# Designing a nanobody against an acyl carrier protein

The target is an acyl carrier protein from unclassified Acidobacteriota.

Target sequence: MSLEEKVIEAVAKVAKRKTGEVRLESSFDDLGMDSLDRVCLLFELEQAFDISIPETEAQGIQTVQDIITRLGPHLAPQGGAGRSS

Starting nanobody, numbered sequentially along the chain: QVQLQESGGGLVQAGGSLRLSCAASGRTSNILVEGWFRQAPGKEREFVAAIRLRNGRTKYVDSVKGRFTISRDNSKNTVYLEMNSLKPEDTAVYYCGAIVPLYRSGGQQSFTSYWGQGTQVTVSS

A model of the two together, with the target as the first chain:
């Protein structure tokens, strides 16, 4: 599974949605995720990627894309996929 | 299928201590995550502390680190929040929440959540 697929699967599981209902641009508010759901998501991501995510790193994350942007270095620290800009 | 009952709230002087309990009943062996949240009048409910029951990992909001401790007694199906060095800013209704897996036909897994009714904590200056 790709990084994006794993993140989408974790979000869908926590948000009680089918994976097809979750997109990179989906916001946690629009998915109906409360604060308990968001803490649960942190634990699910830690398990899926076998990492530790400090609570402060999760602040400001509001969309699925934000997870990939903010947590991507923690999830794939060797940085294999480059996009030039 | 899970009922949560908070207890241990009350009135305490600033600098004091309280221990909150969240007793779970019903189908409790499947609880994955349990946490404490609080809501002061006119504010949104905020995260305080959580524990993942399988491995004991904990998370805390920064404002309570070093003062509050979440722990679990598996024999009593009870999660505790030990609150020390209490401040007037800690005054709120404290809620226990739990996440439980939901298994459906076809093997699809998701989660469901349960909330307690809340317990009042009041810290006077």
């Amino acid at each position: 599974m790709s990084l994006e697929e794993k993140v989408i699967e974790a979000v869908a599981k926590v948000a009680k949605r089918k994976t097809g209902e979750v997109r990179l641009e989906s916001s946690f508010d629009d998915l109906g995720m409360d604060s308990l759901d968001r803490v649960c998501l942190l634990f699910e991501l830690e398990q899926a990627f076998d990492i530790s995510i400090p609570e402060t790193e999760a602040q400001g994350i509001q969309t699925v894309q934000d997870i990939i942007t903010r947590l991507g270095p923690h999830l794939a620290p060797q940085g294999g996929a480059g996009r030039s800009s | 299928q899970v009922q949560l009952q908070e207890s241990g709230g009350g009135l305490v002087q600033a600098g004091g201590s309280l221990r909150l309990s969240c007793a779970a009943s019903g189908r409790t062996s499947n609880i994955l995550v349990e946490g404490w949240f609080r809501q002061a009048p006119g504010k949104e409910r905020e995260f305080v502390a959580a524990i993942r029951l399988r491995n004991g990992r904990t998370k805390y909001v920064d404002s309570v680190k070093g003062r509050f401790t979440i722990s679990r007694d598996n024999s009593k199906n009870t999660v505790y929040l030990e609150m020390n060095s209490l401040k007037p800013e800690d005054t709120a209704v404290y809620y226990c929440g739990a996440i439980v897996p939901l298994y459906r036909s076809g093997g699809q897994q998701s989660f469901t959540s349960y909330w307690g009714q809340g317990t009042q904590v009041t810290v006077s200056s």

Every structure and binding outcome here comes from computation rather than experiment.

## Design 1

What happens when the binder's CDR3 changes phenylalanine 111 to leucine?

Result: The substitution is predicted to be neutral, so the starting design remains the running best. Leucine keeps the ring's packing against target Lys13 and Val14 but loses Cys40 and Glu44. New contacts, including a backbone hydrogen bond to Lys13, may compensate.

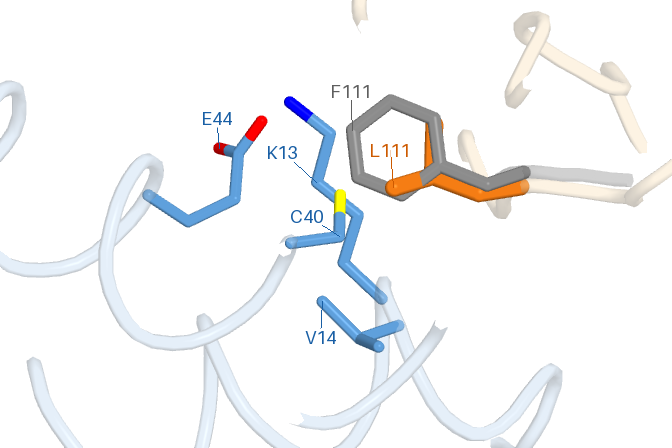
Phenylalanine 111 to leucine near Lys13, Val14, Cys40 and Glu44, with the old side chain gray, the new one orange and target residues blue. Each close-up shows one of several predicted models, with close polar atoms joined by dashes; a bond that most other predictions lack is treated as absent in the text.

## Design 2

How does the binder fare with isoleucine 51 to threonine in CDR2, plus glutamine 109 to proline, serine 113 to threonine and tyrosine 114 to valine in CDR3?

Result: It comes out behind in the prediction. Thr113 gains a hydrogen bond to target Asp37, but Pro109 only grazes target Lys13, where glutamine packed. Positions 51 and 114 make little or no contact either way, and no single cause can be isolated.

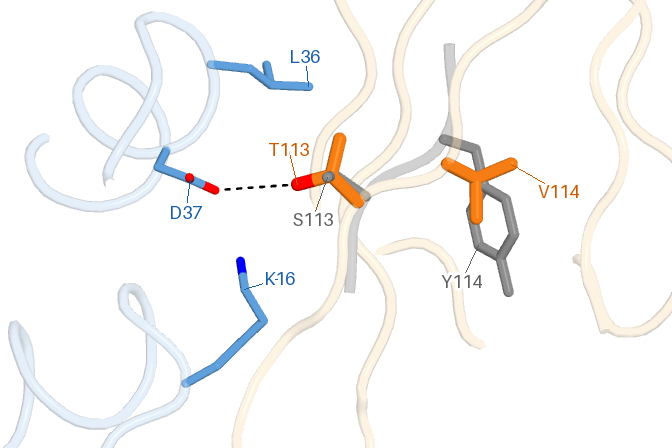
Serine 113 to threonine and tyrosine 114 to valine, with target Lys16, Leu36 and Asp37.

## Design 3

What does arginine 57 to tyrosine do in CDR2?

Result: It is predicted to destabilize the complex. Arginine forms a salt bridge with target Glu46 and a hydrogen bond with target Ser52. The uncharged tyrosine loses both and merely brushes target Phe43, suggesting that positive charge matters here.

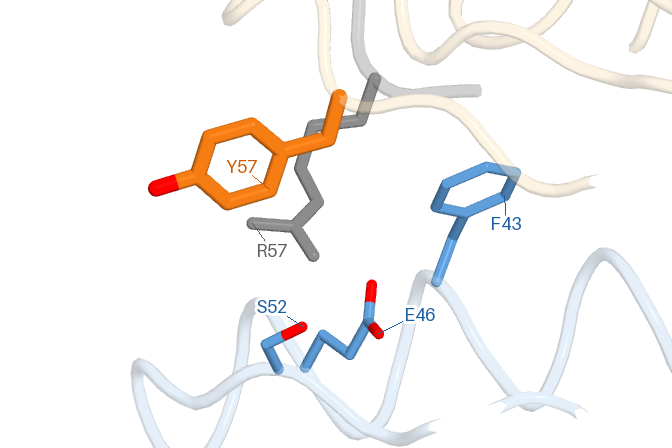
Arginine 57 to tyrosine, with target Phe43, Glu46 and Ser52.

## Design 4

What follows from serine 113 to alanine alone?

Result: The substitution is computed to be unfavorable. Serine lightly touches target Lys16 and Leu36, and alanine only Leu36. Binder Arg57 also moves its hydrogen bond from target Ser52 to the backbone of target Ile51. These small shifts offer no clear explanation.

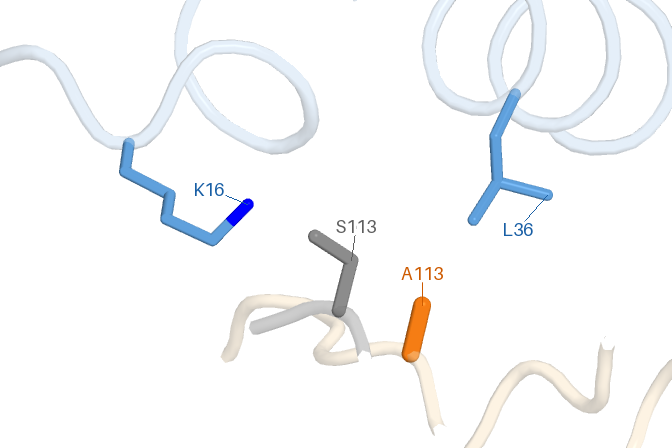
Serine 113 to alanine, with target Lys16 and Leu36.

## Design 5

And if serine 113 to alanine comes with arginine 54 to serine in CDR2?

Result: The pair is predicted to be harmful. Arg54 has no stable target contact to lose, and serine only skims target Gln47. The other shifts repeat design 4, so Ala113 may be enough to account for the setback.

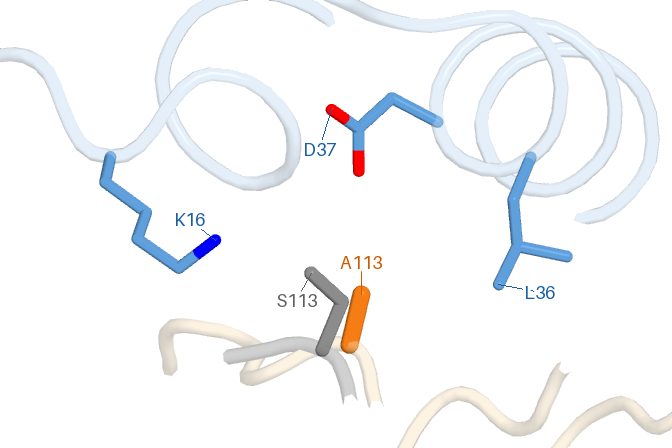
Serine 113 to alanine, with target Lys16, Leu36 and Asp37.

## Design 6

What about arginine 52 to valine in CDR2, with threonine 112 to isoleucine in CDR3?

Result: This design comes out behind in the prediction. Valine still packs against target Phe43, but arginine's salt bridge to Glu44 and its packing and hydrogen bond with Gln47 disappear. Losing these without replacement is a plausible cause, although position 112, which grazes target Lys16 either way, may contribute.

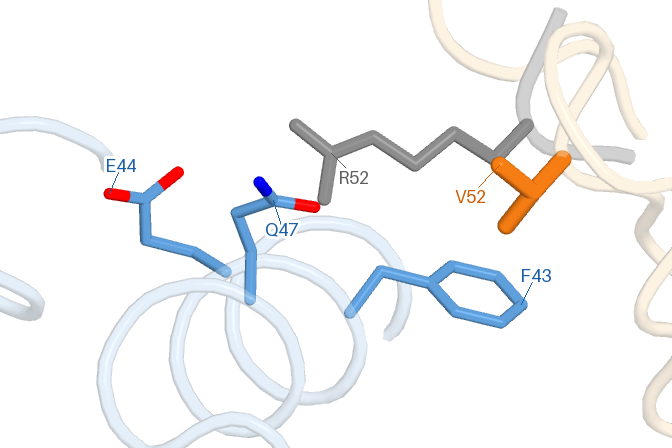
Arginine 52 to valine, with target Phe43, Glu44 and Gln47.

## Design 7

How does serine 113 to threonine behave by itself?

Result: It is predicted to be deleterious. Threonine keeps a hydroxyl but only brushes target Leu36 and Asp37, and hydrogen bonds gained elsewhere bring no net benefit. Serine outperforms both a smaller and a larger residue, for reasons the contacts leave unclear.

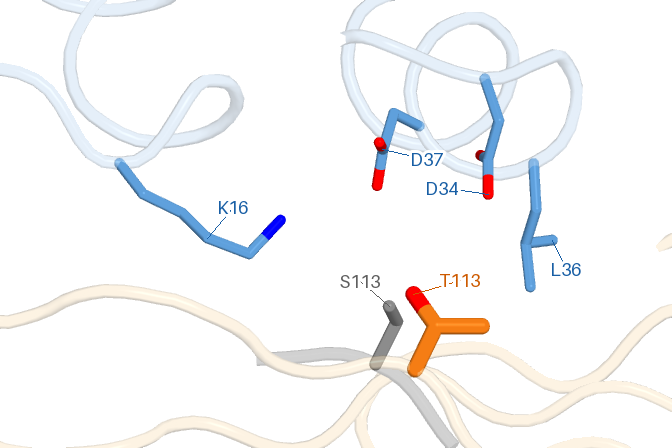
Serine 113 to threonine, with target Lys16, Asp34, Leu36 and Asp37.

## Design 8

What comes of combining arginine 52 to glycine and lysine 59 to arginine in CDR2 with glycine 97 to alanine and phenylalanine 111 to tyrosine in CDR3?

Result: The combination is computed to be unfavorable. Ala97 packs against target Leu36, Tyr111 hydrogen-bonds to target Lys13 and Glu44, and Arg59 adds a salt bridge to target Glu55. However, binder Tyr60 and Lys65 both release Glu55, and Gly52 gives up nearly all of arginine's contacts. The losses may outweigh the gains.

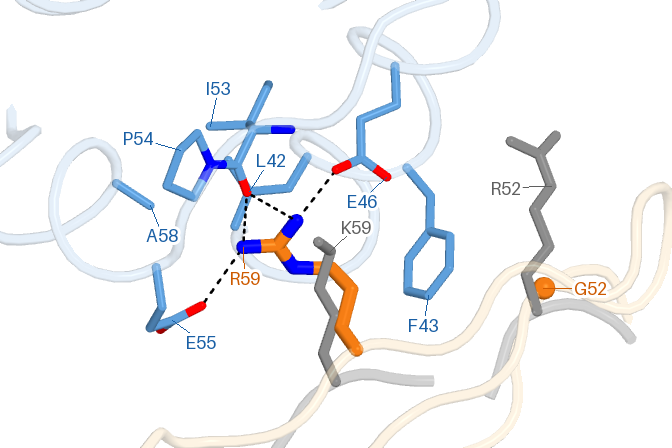
Lysine 59 to arginine and arginine 52 to glycine, with target residues including Leu42, Phe43, Glu46 and Glu55.

## Design 9

What is the effect of glutamine 109 to glutamate with threonine 112 to serine?

Result: The pair is predicted to stabilize the complex, and this design becomes the running best. Glutamate retains the packing against target Lys13 and adds a salt bridge to it. Ser112 loses a faint contact with target Lys16, whose hydrogen-bond partner is now the backbone of binder Phe111. The charge pair is the likeliest contributor, though it is not tested alone.

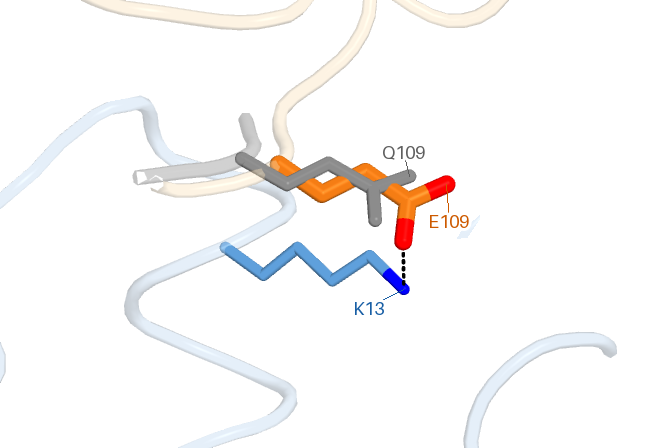
Glutamine 109 to glutamate, with target Lys13.

## Design 10

From there, what do isoleucine 51 to tryptophan and glutamate 109 to threonine do?

Result: They are predicted to be harmless, leaving design 9 the running best. Trp51 makes no lasting target contact, and Thr109 gives up the salt bridge and packing with target Lys13. A new hydrogen bond from binder Arg54 to target Gln47 may compensate, so the bridge appears dispensable.

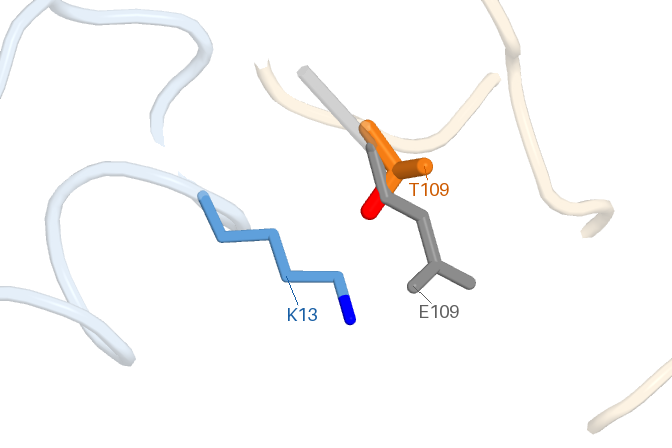
Glutamate 109 to threonine, with target Lys13.

## Design 11

What happens when arginine 52 to aspartate reverses a CDR2 charge?

Result: The design comes out ahead in the prediction and becomes the running best. In design 9, Arg52 already lacks its salt bridge to target Glu44. Aspartate keeps the packing against target Phe43 and gives up Gln47, while binder Arg54 now pairs with Glu44 and binder Asn55 hydrogen-bonds to Gln47.

A short acidic residue may help position these neighbors, which gain no such contacts in the valine and glycine designs. Binder Arg57 and Phe111 lose some contacts, evidently at a tolerable cost.

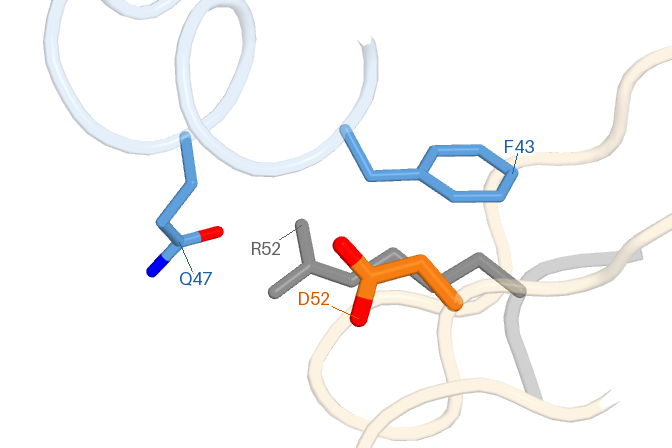
Arginine 52 to aspartate, with target Phe43 and Gln47.

## Design 12

What about leucine 53 to valine in CDR2, with proline 101 to serine, arginine 104 to aspartate and phenylalanine 111 to leucine in CDR3?

Result: The set is predicted to be beneficial, and all four substitutions enter the running best. Val53, Ser101 and Asp104 make no stable target contacts, and Leu111 packs only against target Lys13 and Val14. Binder Val33 and Ala50 gain packing against target Cys40 and Val39, respectively, suggesting a closer hydrophobic fit. No single substitution can take the credit.

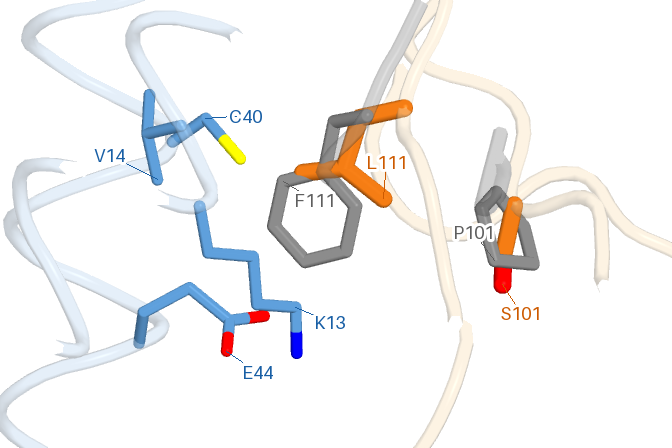
Phenylalanine 111 to leucine and proline 101 to serine, with target Lys13, Val14, Cys40 and Glu44.

## Design 13

How does the binder respond to valine 33 to asparagine in CDR1, isoleucine 51 to valine and arginine 54 to histidine in CDR2, and isoleucine 99 to leucine in CDR3?

Result: It comes out far behind in the prediction. Asn33 sets a polar amide against the target's hydrophobic Cys40 and Phe43, Leu99 loses target Leu36, and His54 drops the salt bridge to target Glu44. Val51 remains peripheral. Poorer hydrophobic matching and lost polar contacts probably add together.

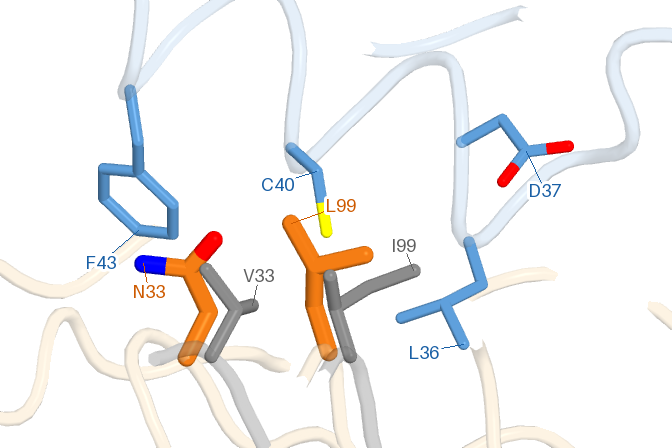
Valine 33 to asparagine and isoleucine 99 to leucine, with target Leu36, Asp37, Cys40 and Phe43.

## Design 14

What if leucine 32 to alanine in CDR1 accompanies aspartate 52 to arginine, arginine 54 to serine and leucine 111 to phenylalanine?

Result: The combination is predicted to be neutral, and design 12 stays the running best. Arg52 takes over target Glu44 from position 54 and target Gln47 from binder Asn55. Phe111 regains target Cys40 and Glu44, while Ala32 loses only a glancing contact. Either arginine position seems able to serve Glu44.

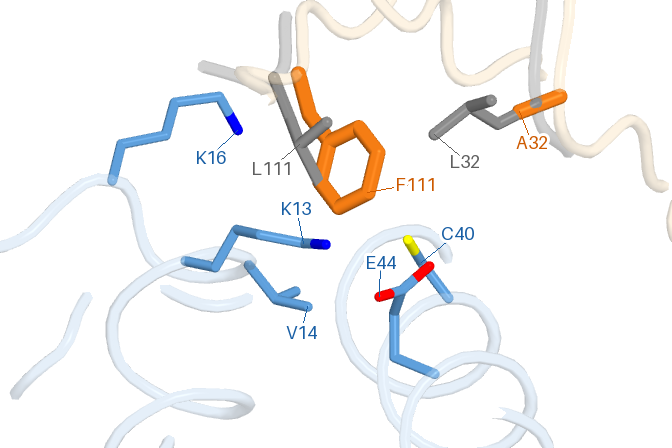
Leucine 111 to phenylalanine and leucine 32 to alanine, with target Lys13, Val14, Lys16, Cys40 and Glu44.

## Design 15

What does glycine 106 to lysine do in CDR3?

Result: It is predicted to be harmless but is not carried forward. Neither residue makes steady contact with the target, which probably explains the tolerance.

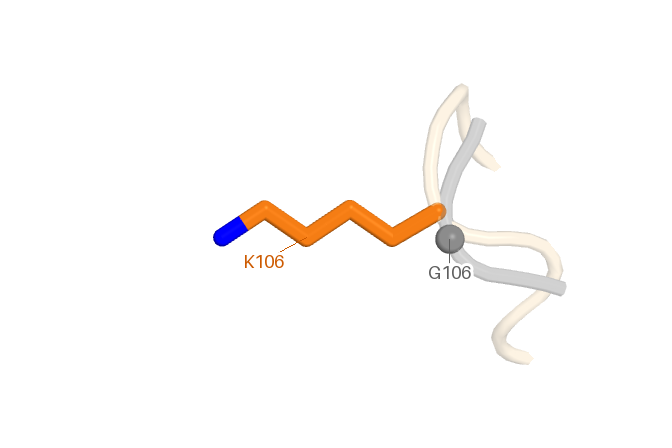
Glycine 106 to lysine, with no target residue close enough to draw.

## Design 16

How do arginine 54 to lysine and leucine 111 to isoleucine fare together?

Result: They are computed to be unfavorable. Lysine keeps the charge but loses the salt bridge to target Glu44, and isoleucine trades target Val14 for Lys16. Binder Ala50 and Asn55 also lose contacts. Side-chain reach and shape may matter even between similar residues.

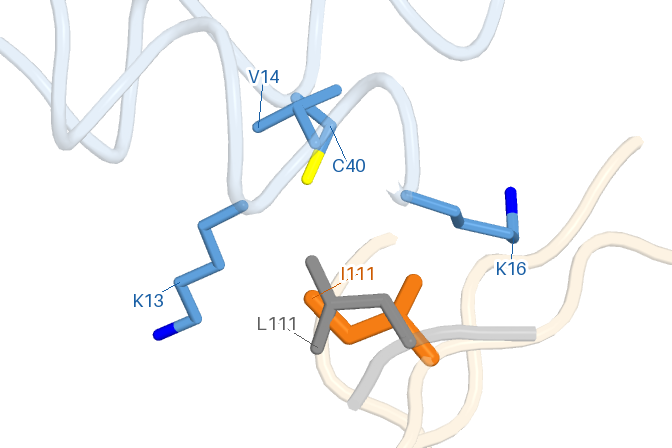
Leucine 111 to isoleucine, with target Lys13, Val14, Lys16 and Cys40.

## Design 17

What follows from asparagine 30 to serine in CDR1, together with arginine 54 to serine, leucine 111 to glutamate and serine 113 to alanine?

Result: The set is predicted to be strongly deleterious. Target Glu44 loses its salt bridge with position 54 and faces the like charge of binder Glu111. Ala113 also removes the hydrogen bond that serine makes to target Asp37 in the running best. Position 30 has no stable target contact. Repulsion and lost polar partners probably share responsibility.

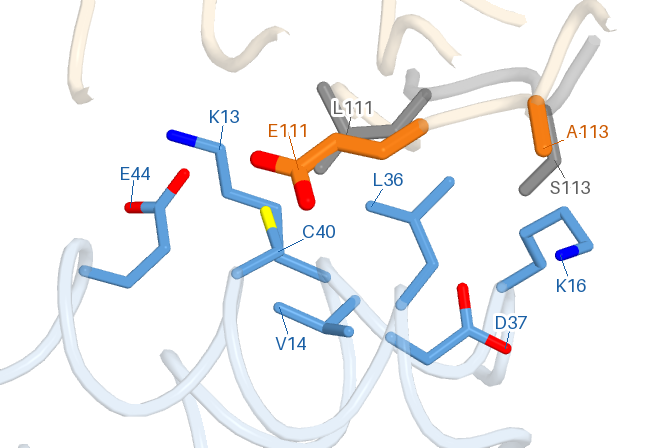
Leucine 111 to glutamate and serine 113 to alanine, with target residues including Lys13, Val14, Asp37 and Glu44.

## What this target wants from a binder

Design 12 is the overall best, far ahead of the start in the prediction and with a confidently modelled interface. It carries Asp52, Val53, Ser101, Asp104, Glu109, Leu111 and Ser112.

Final sequence: QVQLQESGGGLVQAGGSLRLSCAASGRTSNILVEGWFRQAPGKEREFVAAIDVRNGRTKYVDSVKGRFTISRDNSKNTVYLEMNSLKPEDTAVYYCGAIVSLYDSGGQESLSSYWGQGTQVTVSS

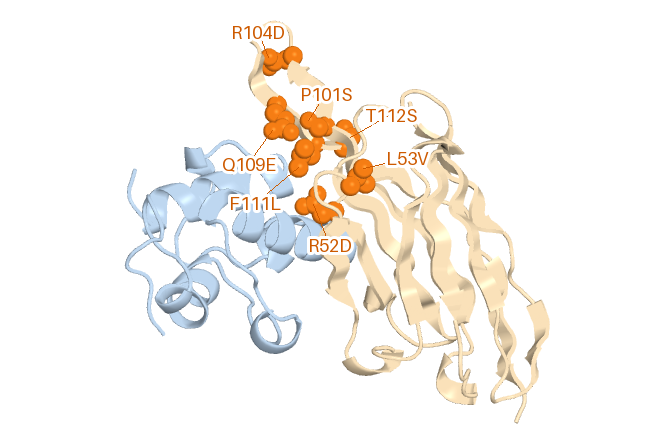
The final complex, with the target pale blue, the binder pale orange and side chains that differ from the start as orange spheres.

The predictions favor hydrophobic cover for target Leu36, Val39, Cys40 and Phe43, supplied by binder Val33, Ala50 and Ile99 and the framework's Phe37, Phe47 and Trp115. Leucine or phenylalanine at binder position 111 suits target Lys13 and Val14.

Around that core, they favor positive side chains facing the target's glutamates: Arg57 and Lys59 for Glu46, Lys65 for Glu55, and an arginine for Glu44, either at 54 alongside Asp52 or at 52 itself. Binder Asn55 hydrogen-bonds to target Gln47 and Ser113 to target Asp37. Binder Glu109 complements target Lys13 but appears replaceable.

The predictions argue against replacing binder Arg57 with tyrosine or Ser113 with alanine or threonine. Less certainly, since the evidence comes from combined substitutions, they disfavor a polar residue at 33, an acid at 111, and leaving target Glu44 without a positive partner.